# Edits to a minibinder against an Acidithiobacillaceae response regulator

The target is a response regulator from Acidithiobacillaceae, or possibly one domain of it.

Target sequence: MRKRFILMAGDPELRAAVVAATPEGWGMTEATDLDGLGDWQEVLLHRFMLLSLDDDPRIEDPIELIDTLRREYQLNIAIFCLGGSQERRDAARSARADRFFDRDTGLQRLPEFFAQFGW

Starting binder sequence: MTEEEKKLFEKLSKMSFKELLEFYKKKIEELEKAEAEGKISKEKFLAFLNLVIGTFNMVDRIGGDPEEDFDKEEFDEKLKNFVHNYVKLQQ

Modelled complex:
Amino acid sequence: MRKRFILMAGDPELRAAVVAATPEGWGMTEATDLDGLGDWQEVLLHRFMLLSLDDDPRIEDPIELIDTLRREYQLNIAIFCLGGSQERRDAARSARADRFFDRDTGLQRLPEFFAQFGW
Amino acid sequence: MTEEEKKLFEKLSKMSFKELLEFYKKKIEELEKAEAEGKISKEKFLAFLNLVIGTFNMVDRIGGDPEEDFDKEEFDEKLKNFVHNYVKLQQ
């Protein structure tokens, strides 16, 4: 499996920070909604998803997206949430996202994610 | 649970979280090779992959969060579910 991950973020600053932290040999797939992910079976060929929970109008209902991936498509891809209010984090947790970080902590932990999912 | 399922569950239940993560990483590599060699279909590979990734992510979450969200009964039930479905997919 190629080393690829999904970034779901609308904020250009967050995108730039993620790009800067991405090691050589990793590909990034960007999307802001379910349609942007393309063939949902292809989603499984990504190592993990980084999902911004910040209030960004370009990201279409991230809670509904998590719920669709888990309940409708029954996909178990790792979903790591960055930022957002406690209310949005709680909703994402109920929809079965996996881990939650504030933005700065999540960005600092990216090397750990790339190392853990570098199989 | 069948005897095969009980044996696998007992093996996995004795592993540390680190050992479980390594076990699942190895399973992903094995599945990828088997599909590339034509020993399993692409459809079967995706089903196995989804199952193994789901359990890997659960173990990684528990091992990465030292706080008190660990529910042993829920963990054991999800591990039994993995064992059942993994053995079933091999048939």
């Amino acid at each position: 499996m190629r080393k690829r991950f999904i970034l779901m973020a609308g904020d250009p600053e967050l995108r730039a920070a993620v790009v800067a932290a991405t090691p050589e040999g990793w590909g990034m797939t960007e999307a802001t909604d379910l349609d942007g992910l393309g063939d949902w079976q292809e989603v499984l060929l990504h190592r993990f998803m980084l999902l911004s929970l910040d209030d960004d109008p370009r990201i279409e209902d991230p809670i509904e997206l998590i719920d669709t991936l888990r309940r409708e498509y029954q996909l178990n891809i790792a979903i790591f949430c960055l930022g957002g209010s406690q209310e949005r984090r709680d909703a994402a947790r109920s929809a079965r996202a996996d881990r939650f970080f504030d933005r700065d902590t999540g960005l600092q932990r990216l090397p750990e994610f790339f190392a853990q999912f570098g199989w | 649970m069948t005897e095969e399922e009980k044996k696998l569950f007992e093996k996995l239940s004795k592993m540390s979280f680190k050992e479980l993560l390594e076990f699942y990483k190895k399973k992903i590599e094995e599945l990828e090779k088997a599909e590339a060699e034509g020993k399993i279909s692409k459809e079967k590979f995706l089903a196995f992959l989804n199952l193994v990734i789901g359990t890997f992510n659960m173990v990684d979450r528990i091992g990465g969060d030292p706080e008190e969200d660990f529910d042993k009964e829920e963990f054991d039930e999800k591990l039994k579910n993995f064992v059942h479905n993994y053995v079933k997919l091999q048939q």

All structures and binding effects described here are predicted by computation, not measured in a laboratory.

Step 1. The starting binder receives leucine in place of Phe56, which rests against target Gln116 and Phe117. With this edit, it is predicted to bind worse. Leu56 meets target Trp119 instead, and binder Asp60 loses its hydrogen bond to target Gln116. The aromatic ring probably fills this site better than the smaller leucine.

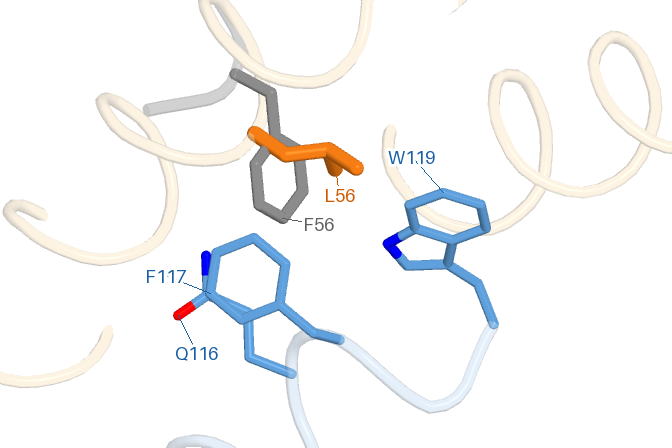
Leucine (orange) in place of Phe56 (gray), with target Gln116, Phe117 and Trp119 (blue). Here and below, any dashes link polar atoms that lie close in one sampled model; some don't hold up in repeat predictions, and the text doesn't count them.

Step 2. The edit is isoleucine in place of Leu21, a helix 2 residue that grazes target Gln116. Modelled binding moves downward relative to the current lead, still the starting design. Ile21 makes the same marginal contact, so the interface offers no explanation; its β-branched side chain may suit the helix less well.

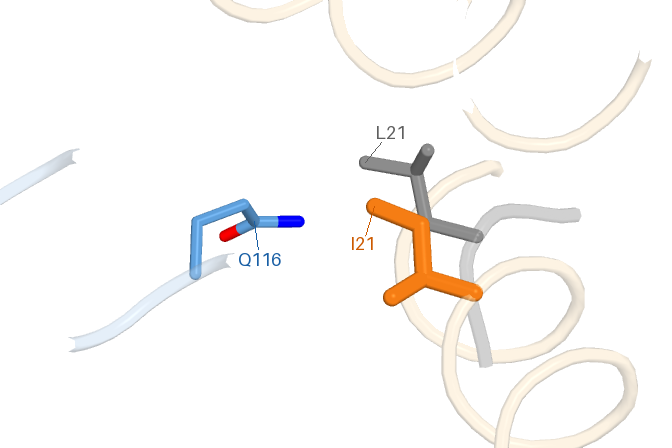
Isoleucine in place of Leu21, beside target Gln116.

Step 3. Helix 3 receives serine in place of Asn50, which lies against target Leu44 and Asn76 and hydrogen-bonds to the target backbone at Gln74 and Asn76. The substitution greatly reduces predicted affinity. The variant cannot be placed reliably on the target. Serine is probably too short to reproduce the hydrogen bonds of the asparagine amide.

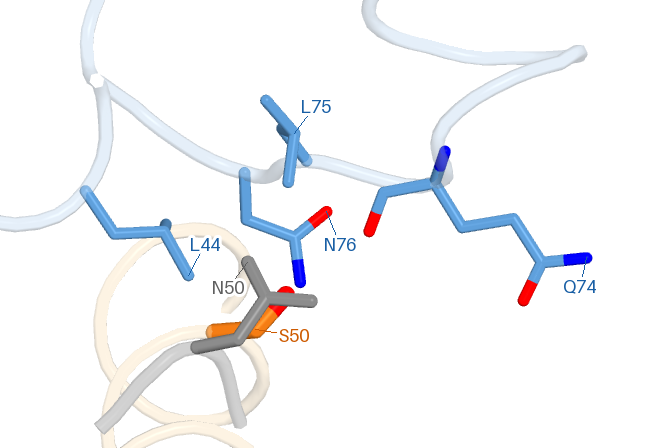
Serine in place of Asn50, laid onto the earlier pose, with target Leu44, Gln74, Leu75 and Asn76.

Step 4. Tyrosine in place of Glu32 is combined with asparagine in place of Gly54. Glu32, in helix 2, touches target Met1 and hydrogen-bonds to its backbone; Gly54, in helix 3, scarcely reaches target Asn76. With both edits, the binder is expected to bind about equally well, and neither is kept. Tyr32 contacts target Met1 and Trp119, and Asn54 meets target Asn76. Binder Leu49 loses its contact with target Met1, which may offset these gains.

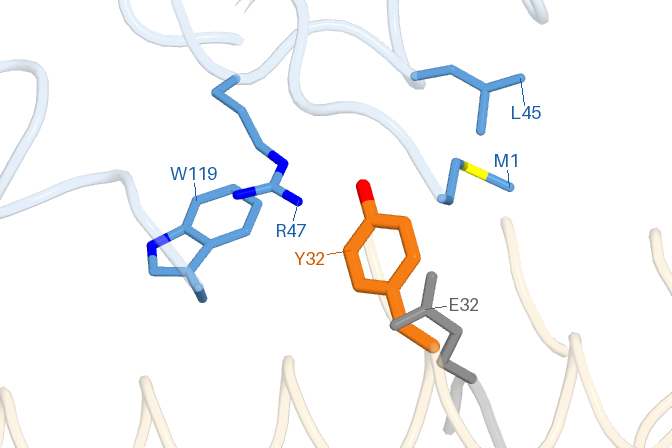
Tyrosine in place of Glu32, with target Met1, Leu45, Arg47 and Trp119.

Step 5. Helix 2 receives tryptophan in place of Ile28, which sits against target Trp119. Computed binding falls below that of the current lead. Trp28 reaches target Arg47 as well as Trp119, while binder Glu32 leaves target Met1 for a salt bridge with target Arg47. The bulky indole may rearrange its neighbours at a net cost.

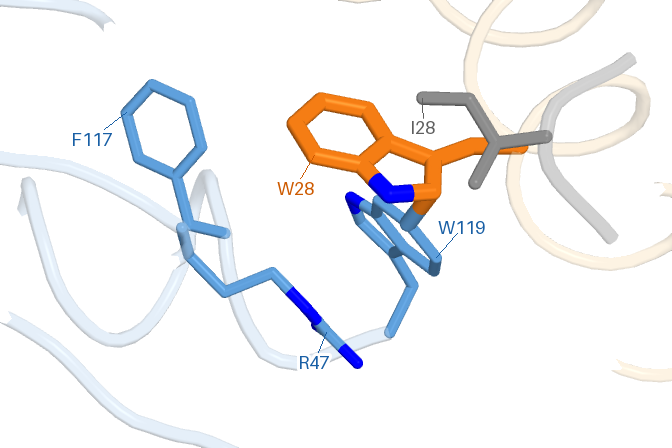
Tryptophan in place of Ile28, with target Arg47, Phe117 and Trp119.

Step 6. The edits are phenylalanine in place of Leu21 and, in helix 3, leucine in place of Gly64. The old residues only brush target Gln116 and Arg99, respectively. The pair reduces predicted affinity. Phe21 remains peripheral, whereas Leu64 contacts target Arg99, Glu112 and Phe113, and its backbone hydrogen-bonds to target Arg109. These added contacts do not explain the loss, and neither edit can be singled out.

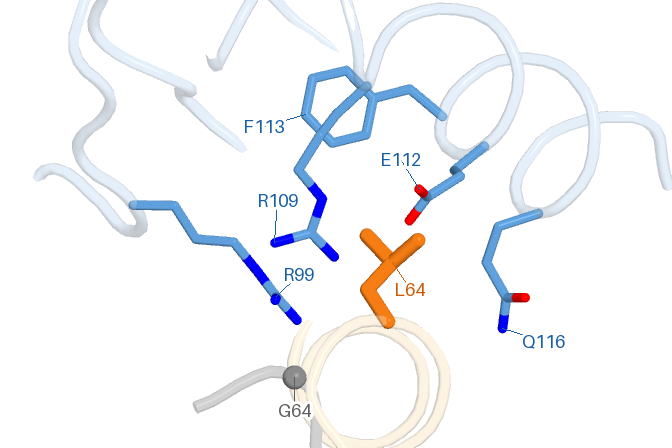
Leucine in place of Gly64, with target Arg99, Arg109, Glu112 and Phe113.

Step 7. Helix 3 receives histidine in place of Leu46, which contacts target Leu44, and leucine in place of Gly54, near target Asn76. If both edits are made, the binder is predicted to bind worse. Binder His46 touches target Gln41 and Leu44, and Leu54 meets target Asn76. The polar histidine may be a poorer partner for a target leucine, although either edit could be responsible.

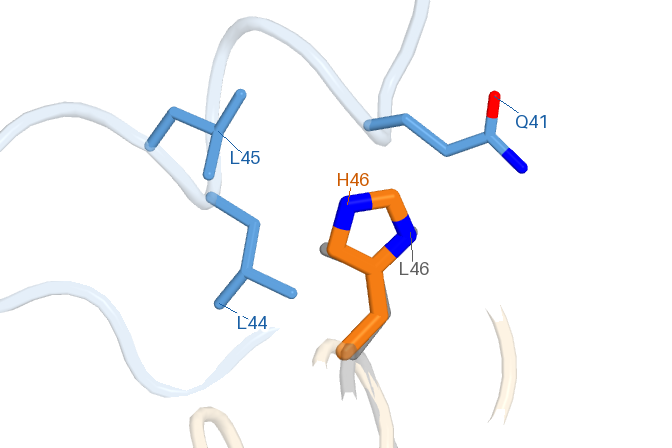
Histidine in place of Leu46, with target Gln41, Leu44 and Leu45.

Step 8. The edit is leucine in place of Ile28, the helix 2 neighbour of target Trp119. Modelled binding moves upward, and this variant becomes the current lead. Leu28 has the same partner, so no new contact accounts for the gain. Leucine may fit the target indole or the binder helix better, without the bulk that tryptophan adds.

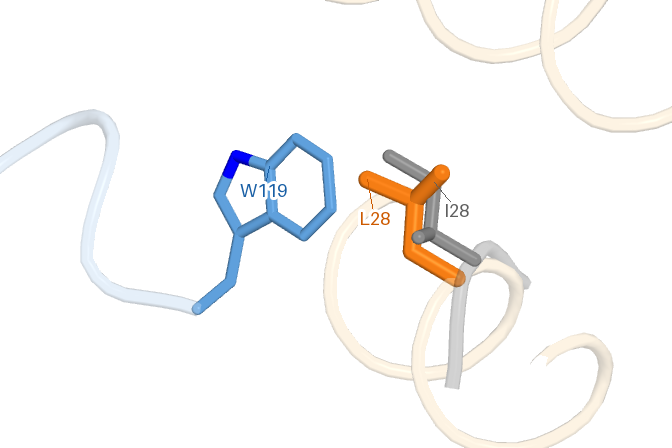
Leucine in place of Ile28, beside target Trp119.

Step 9. Glutamate in place of Asn50 accompanies asparagine in place of Asp60, both in helix 3. Asn50 bonds to the target backbone at Gln74 and Asn76; Asp60 forms a salt bridge with target Arg99 and a hydrogen bond with target Gln116. The substitutions sharply reduce predicted affinity. No dependable bound arrangement emerges. Glutamate cannot donate the amide's hydrogen bonds, and asparagine lacks the charge for a salt bridge, so both may contribute.

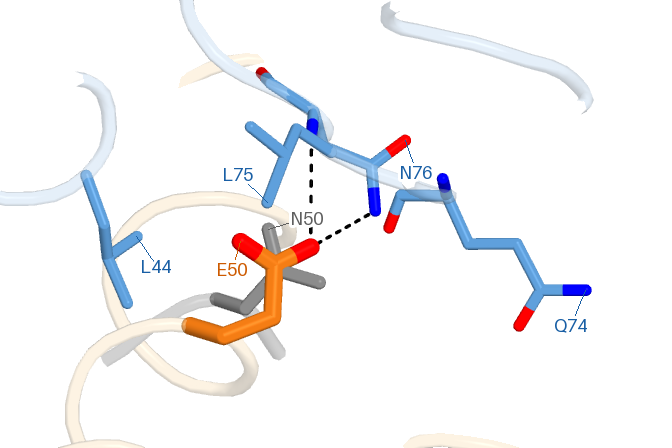
Glutamate in place of Asn50, with target Leu44, Gln74, Leu75 and Asn76.

Step 10. The binder receives methionine in place of Glu32, which bonds to target Met1, and tyrosine in place of Asp65, a loop residue just reaching target Arg99. It is then expected to bind about equally well, and the current lead stands. Met32 contacts target Met1 and Trp119, Tyr65 finds no consistent partner, and binder Lys25 loses its hydrogen bond to target Gln116. Added packing may balance the lost polar contacts.

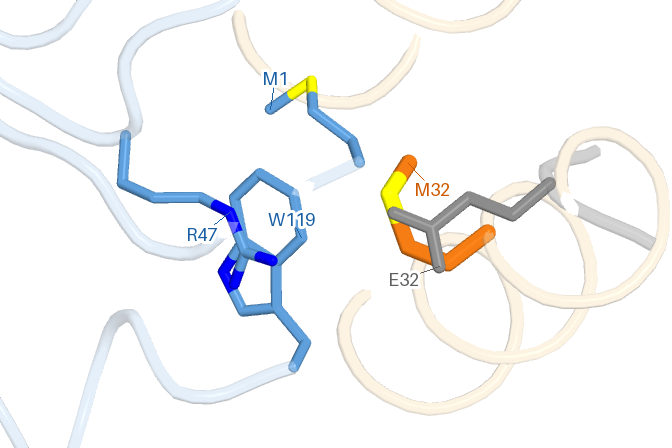
Methionine in place of Glu32, with target Met1, Arg47 and Trp119.

Step 11. Arginine in place of Glu32, beside target Met1, is paired with valine in place of Ile53, which contacts target Asn76 and Trp119 from helix 3. Computed binding moves neither clearly up nor down, and neither edit is retained. Arg32 touches target Met1 and Trp119 and bonds to the latter's backbone, but approaches the like charge of target Arg47. Val53 no longer reaches target Trp119. Gains and losses plausibly cancel.

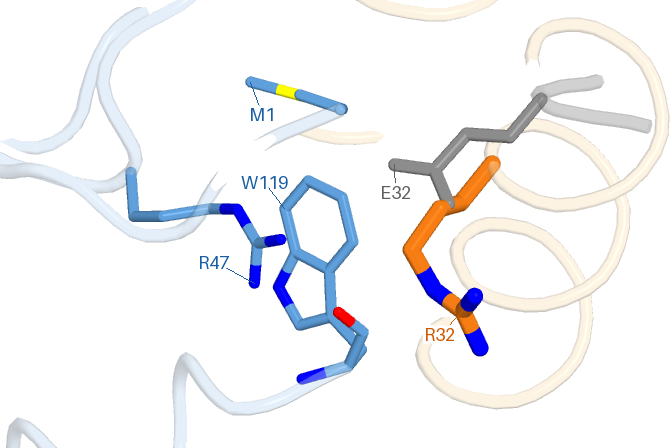
Arginine in place of Glu32, with target Met1, Arg47 and Trp119.

Step 12. Helix 2 receives tryptophan in place of Lys25, which hydrogen-bonds to target Gln116 and lies along target Trp119. The substitution strongly reduces predicted affinity. Trp25 keeps both partners, now bonding to the Gln116 backbone, but binder Ile53 and Arg61 lose contact with target Asn76 and Asp98, respectively. The rigid ring may disturb the seating of helix 3.

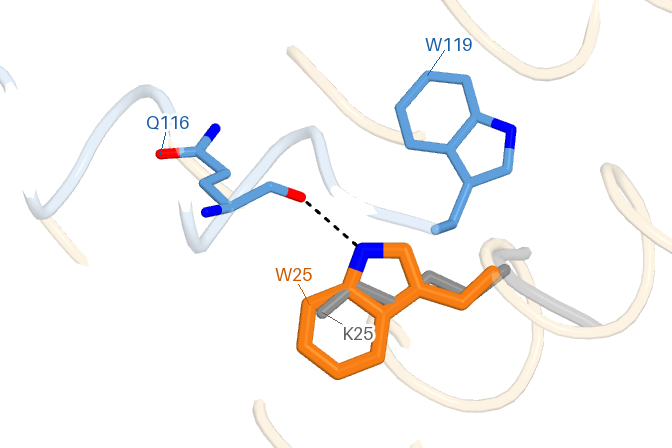
Tryptophan in place of Lys25, with target Gln116 and Trp119.

Step 13. The edits are arginine in place of Leu49, which touches target Met1 and Leu44 from helix 3, and valine in place of Phe75, a helix 4 residue with no persistent target contact. With both, the binder is predicted to bind better, and it becomes the current lead. Arg49 hydrogen-bonds to the backbone of target Leu44, Leu45 and His46 and contacts target Trp119, while binder Glu32 and Glu35 gain salt bridges to target Arg2. These interactions probably outweigh repulsion from nearby target Arg47. Val75 also lacks a stable target partner, but its contribution cannot be separated.

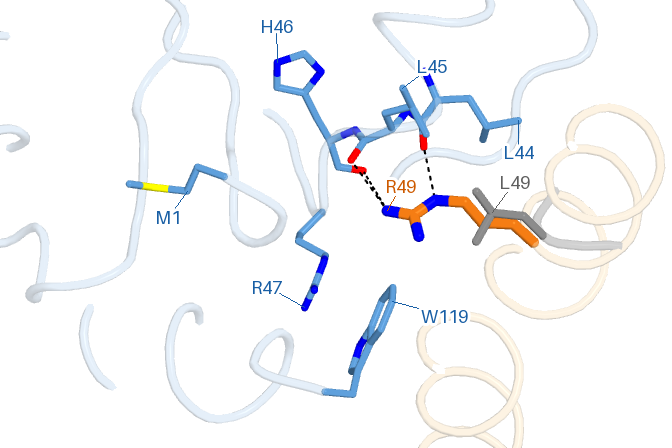
Arginine in place of Leu49, with target Leu44, Leu45, His46, Arg47 and Trp119.

Step 14. Helix 3 receives arginine in place of Leu46 and aspartate in place of Asn57. Leu46 contacts target Gln41 and Leu44; Asn57 touches target Ala78 and bonds to the backbone of target Asn76. Modelled binding moves downward from the current lead. The binder docks differently, with Arg46 against target Met1 and Asp57 bridging to target Arg99 but close to target Asp98. Repulsion between the aspartates or loss of the leucine's packing could drive the shift.

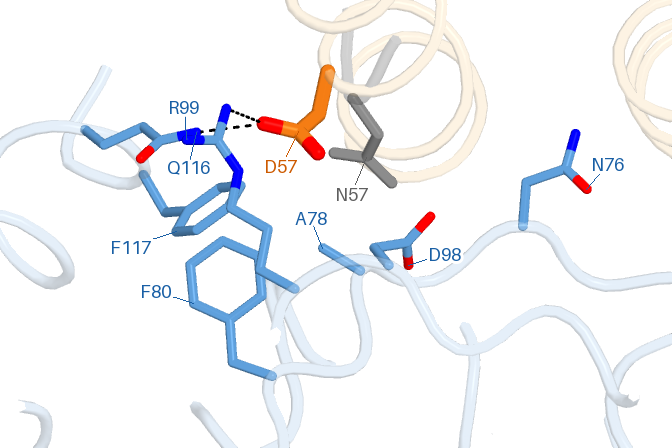
Aspartate in place of Asn57, with target Asn76, Ala78, Asp98, Arg99 and Gln116.

Step 15. The edit is tyrosine in place of Arg61, a helix 3 residue now lying against target Arg99. The substitution greatly reduces predicted affinity. Tyr61 contacts target Phe80, Arg99 and Gln116, but the binder sits differently, suggesting that the earlier arrangement does not readily accommodate the ring.

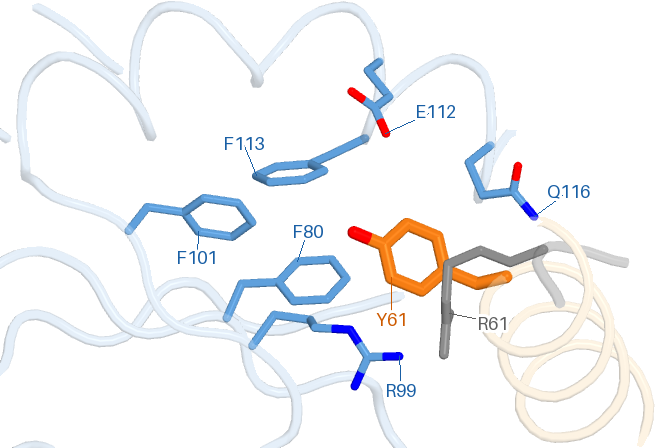
Tyrosine in place of Arg61, with the old binder laid onto the new pose, near target Phe80, Arg99 and Gln116.

Step 16. Glutamate in place of Leu28, which rests on target Trp119, accompanies leucine in place of Phe45, a helix 3 residue that grazes target Leu45. With these edits, the binder is expected to bind far worse. Its position on the target becomes too uncertain to assign contacts. A charge at the nonpolar contact with target Trp119 is a plausible cause, although the effect of removing the binder's phenylalanine is not isolated.

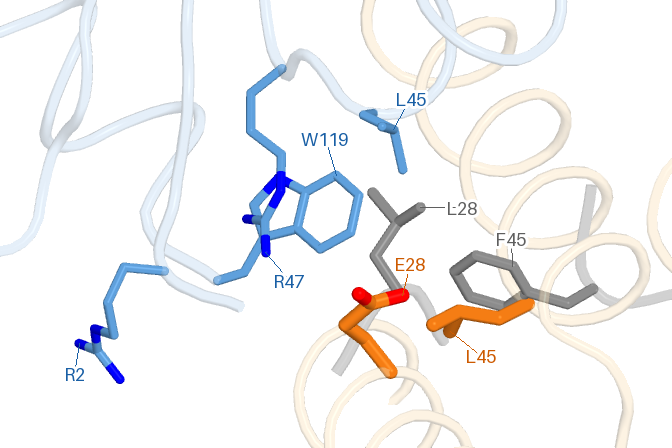
Glutamate in place of Leu28 and leucine in place of Phe45, with target Arg2, Leu45, Arg47 and Trp119.

Step 17. The binder receives arginine in place of Lys25, which bonds to target Gln116, and valine in place of Arg49, which bonds to the target backbone from Leu44 to His46. Computed binding drops far below that of the current lead. Arg25 contacts only target Trp119, Val49 hardly reaches target Met1 and Leu44, and binder Glu32 loses salt bridges to target Arg2 and Arg47. The missing polar interactions probably account for the decline together.

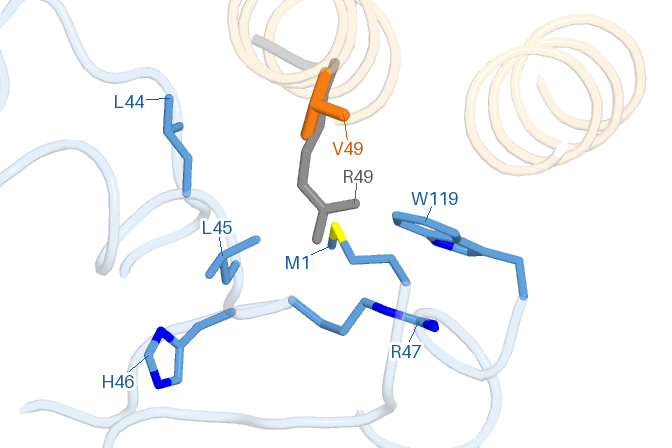
Valine in place of Arg49, with target Met1, Leu44, Leu45 and His46.

Step 18. The edit is threonine in place of Asn57, which touches target Ala78 and bonds to the backbone of target Asn76. The substitution enhances predicted affinity and is retained. Thr57 gives up that hydrogen bond and fits against target Ala78 and Asp98. Binder Asp60 gains packing against target Gln116, while Arg49 leaves target Trp119. A compact, uncharged side chain may suit the space beside the target's aspartate.

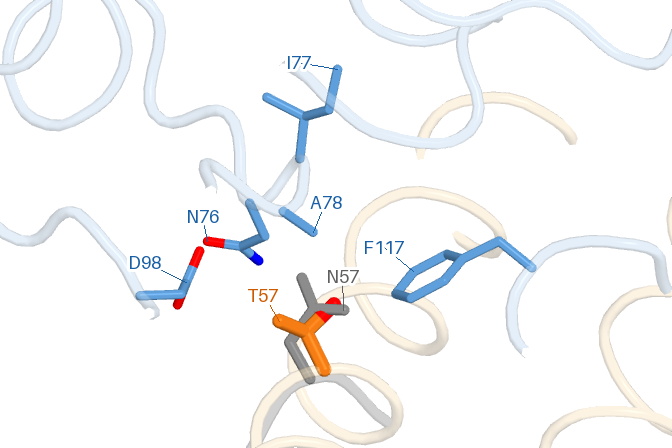
Threonine in place of Asn57, with target Asn76, Ile77, Ala78 and Asp98.

The best design overall carries Leu28, Arg49, Thr57 and Val75. It is predicted to bind far better than the starting design, with a confidently modelled interface.

Final binder sequence: MTEEEKKLFEKLSKMSFKELLEFYKKKLEELEKAEAEGKISKEKFLAFRNLVIGTFTMVDRIGGDPEEDFDKEEVDEKLKNFVHNYVKLQQ

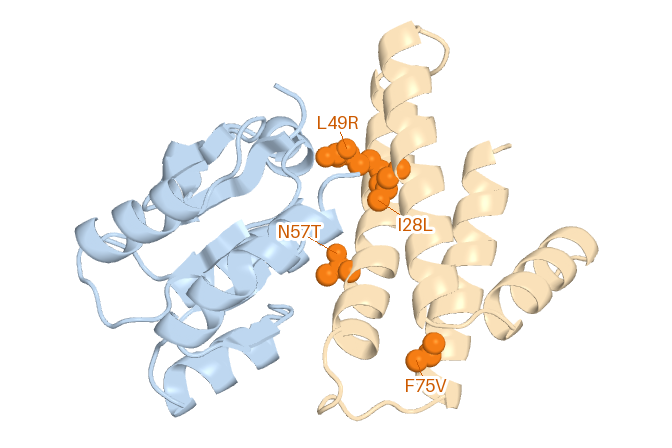
The final complex, with the target pale blue, the binder pale orange and side chains that differ from the start as orange spheres.

The predictions favor a binder whose helices 2 and 3 combine hydrogen bonds to the target backbone with closely fitted nonpolar contacts. Binder Asn50 supplies an amide to the backbone of target Gln74 and Asn76, and binder Arg49 supplies a long donor to target residues 44 to 46. Around target Gln116, Phe117 and Trp119, the preferred binder residues are a flexible lysine at 25, leucine at 28 and an aromatic ring at 56, supported by Ile53. Binder Phe45 and Leu46 cover target Leu45 and Leu44. Near target Asp98 and Arg99, the predictions favor a small, neutral threonine at 57, with the salt-bridging Asp60 and the long Arg61 retained.

Binder position 32 appears tolerant, although it is varied only in paired edits. The predictions disfavor shortening Asn50 or placing large rings at 25, 28 or 61 and, less certainly, acidic residues at 28, 50 or 57 and polar residues at 46. Extra contacts alone do not ensure better predicted binding, particularly when they disturb existing ones or shift the binder on the target.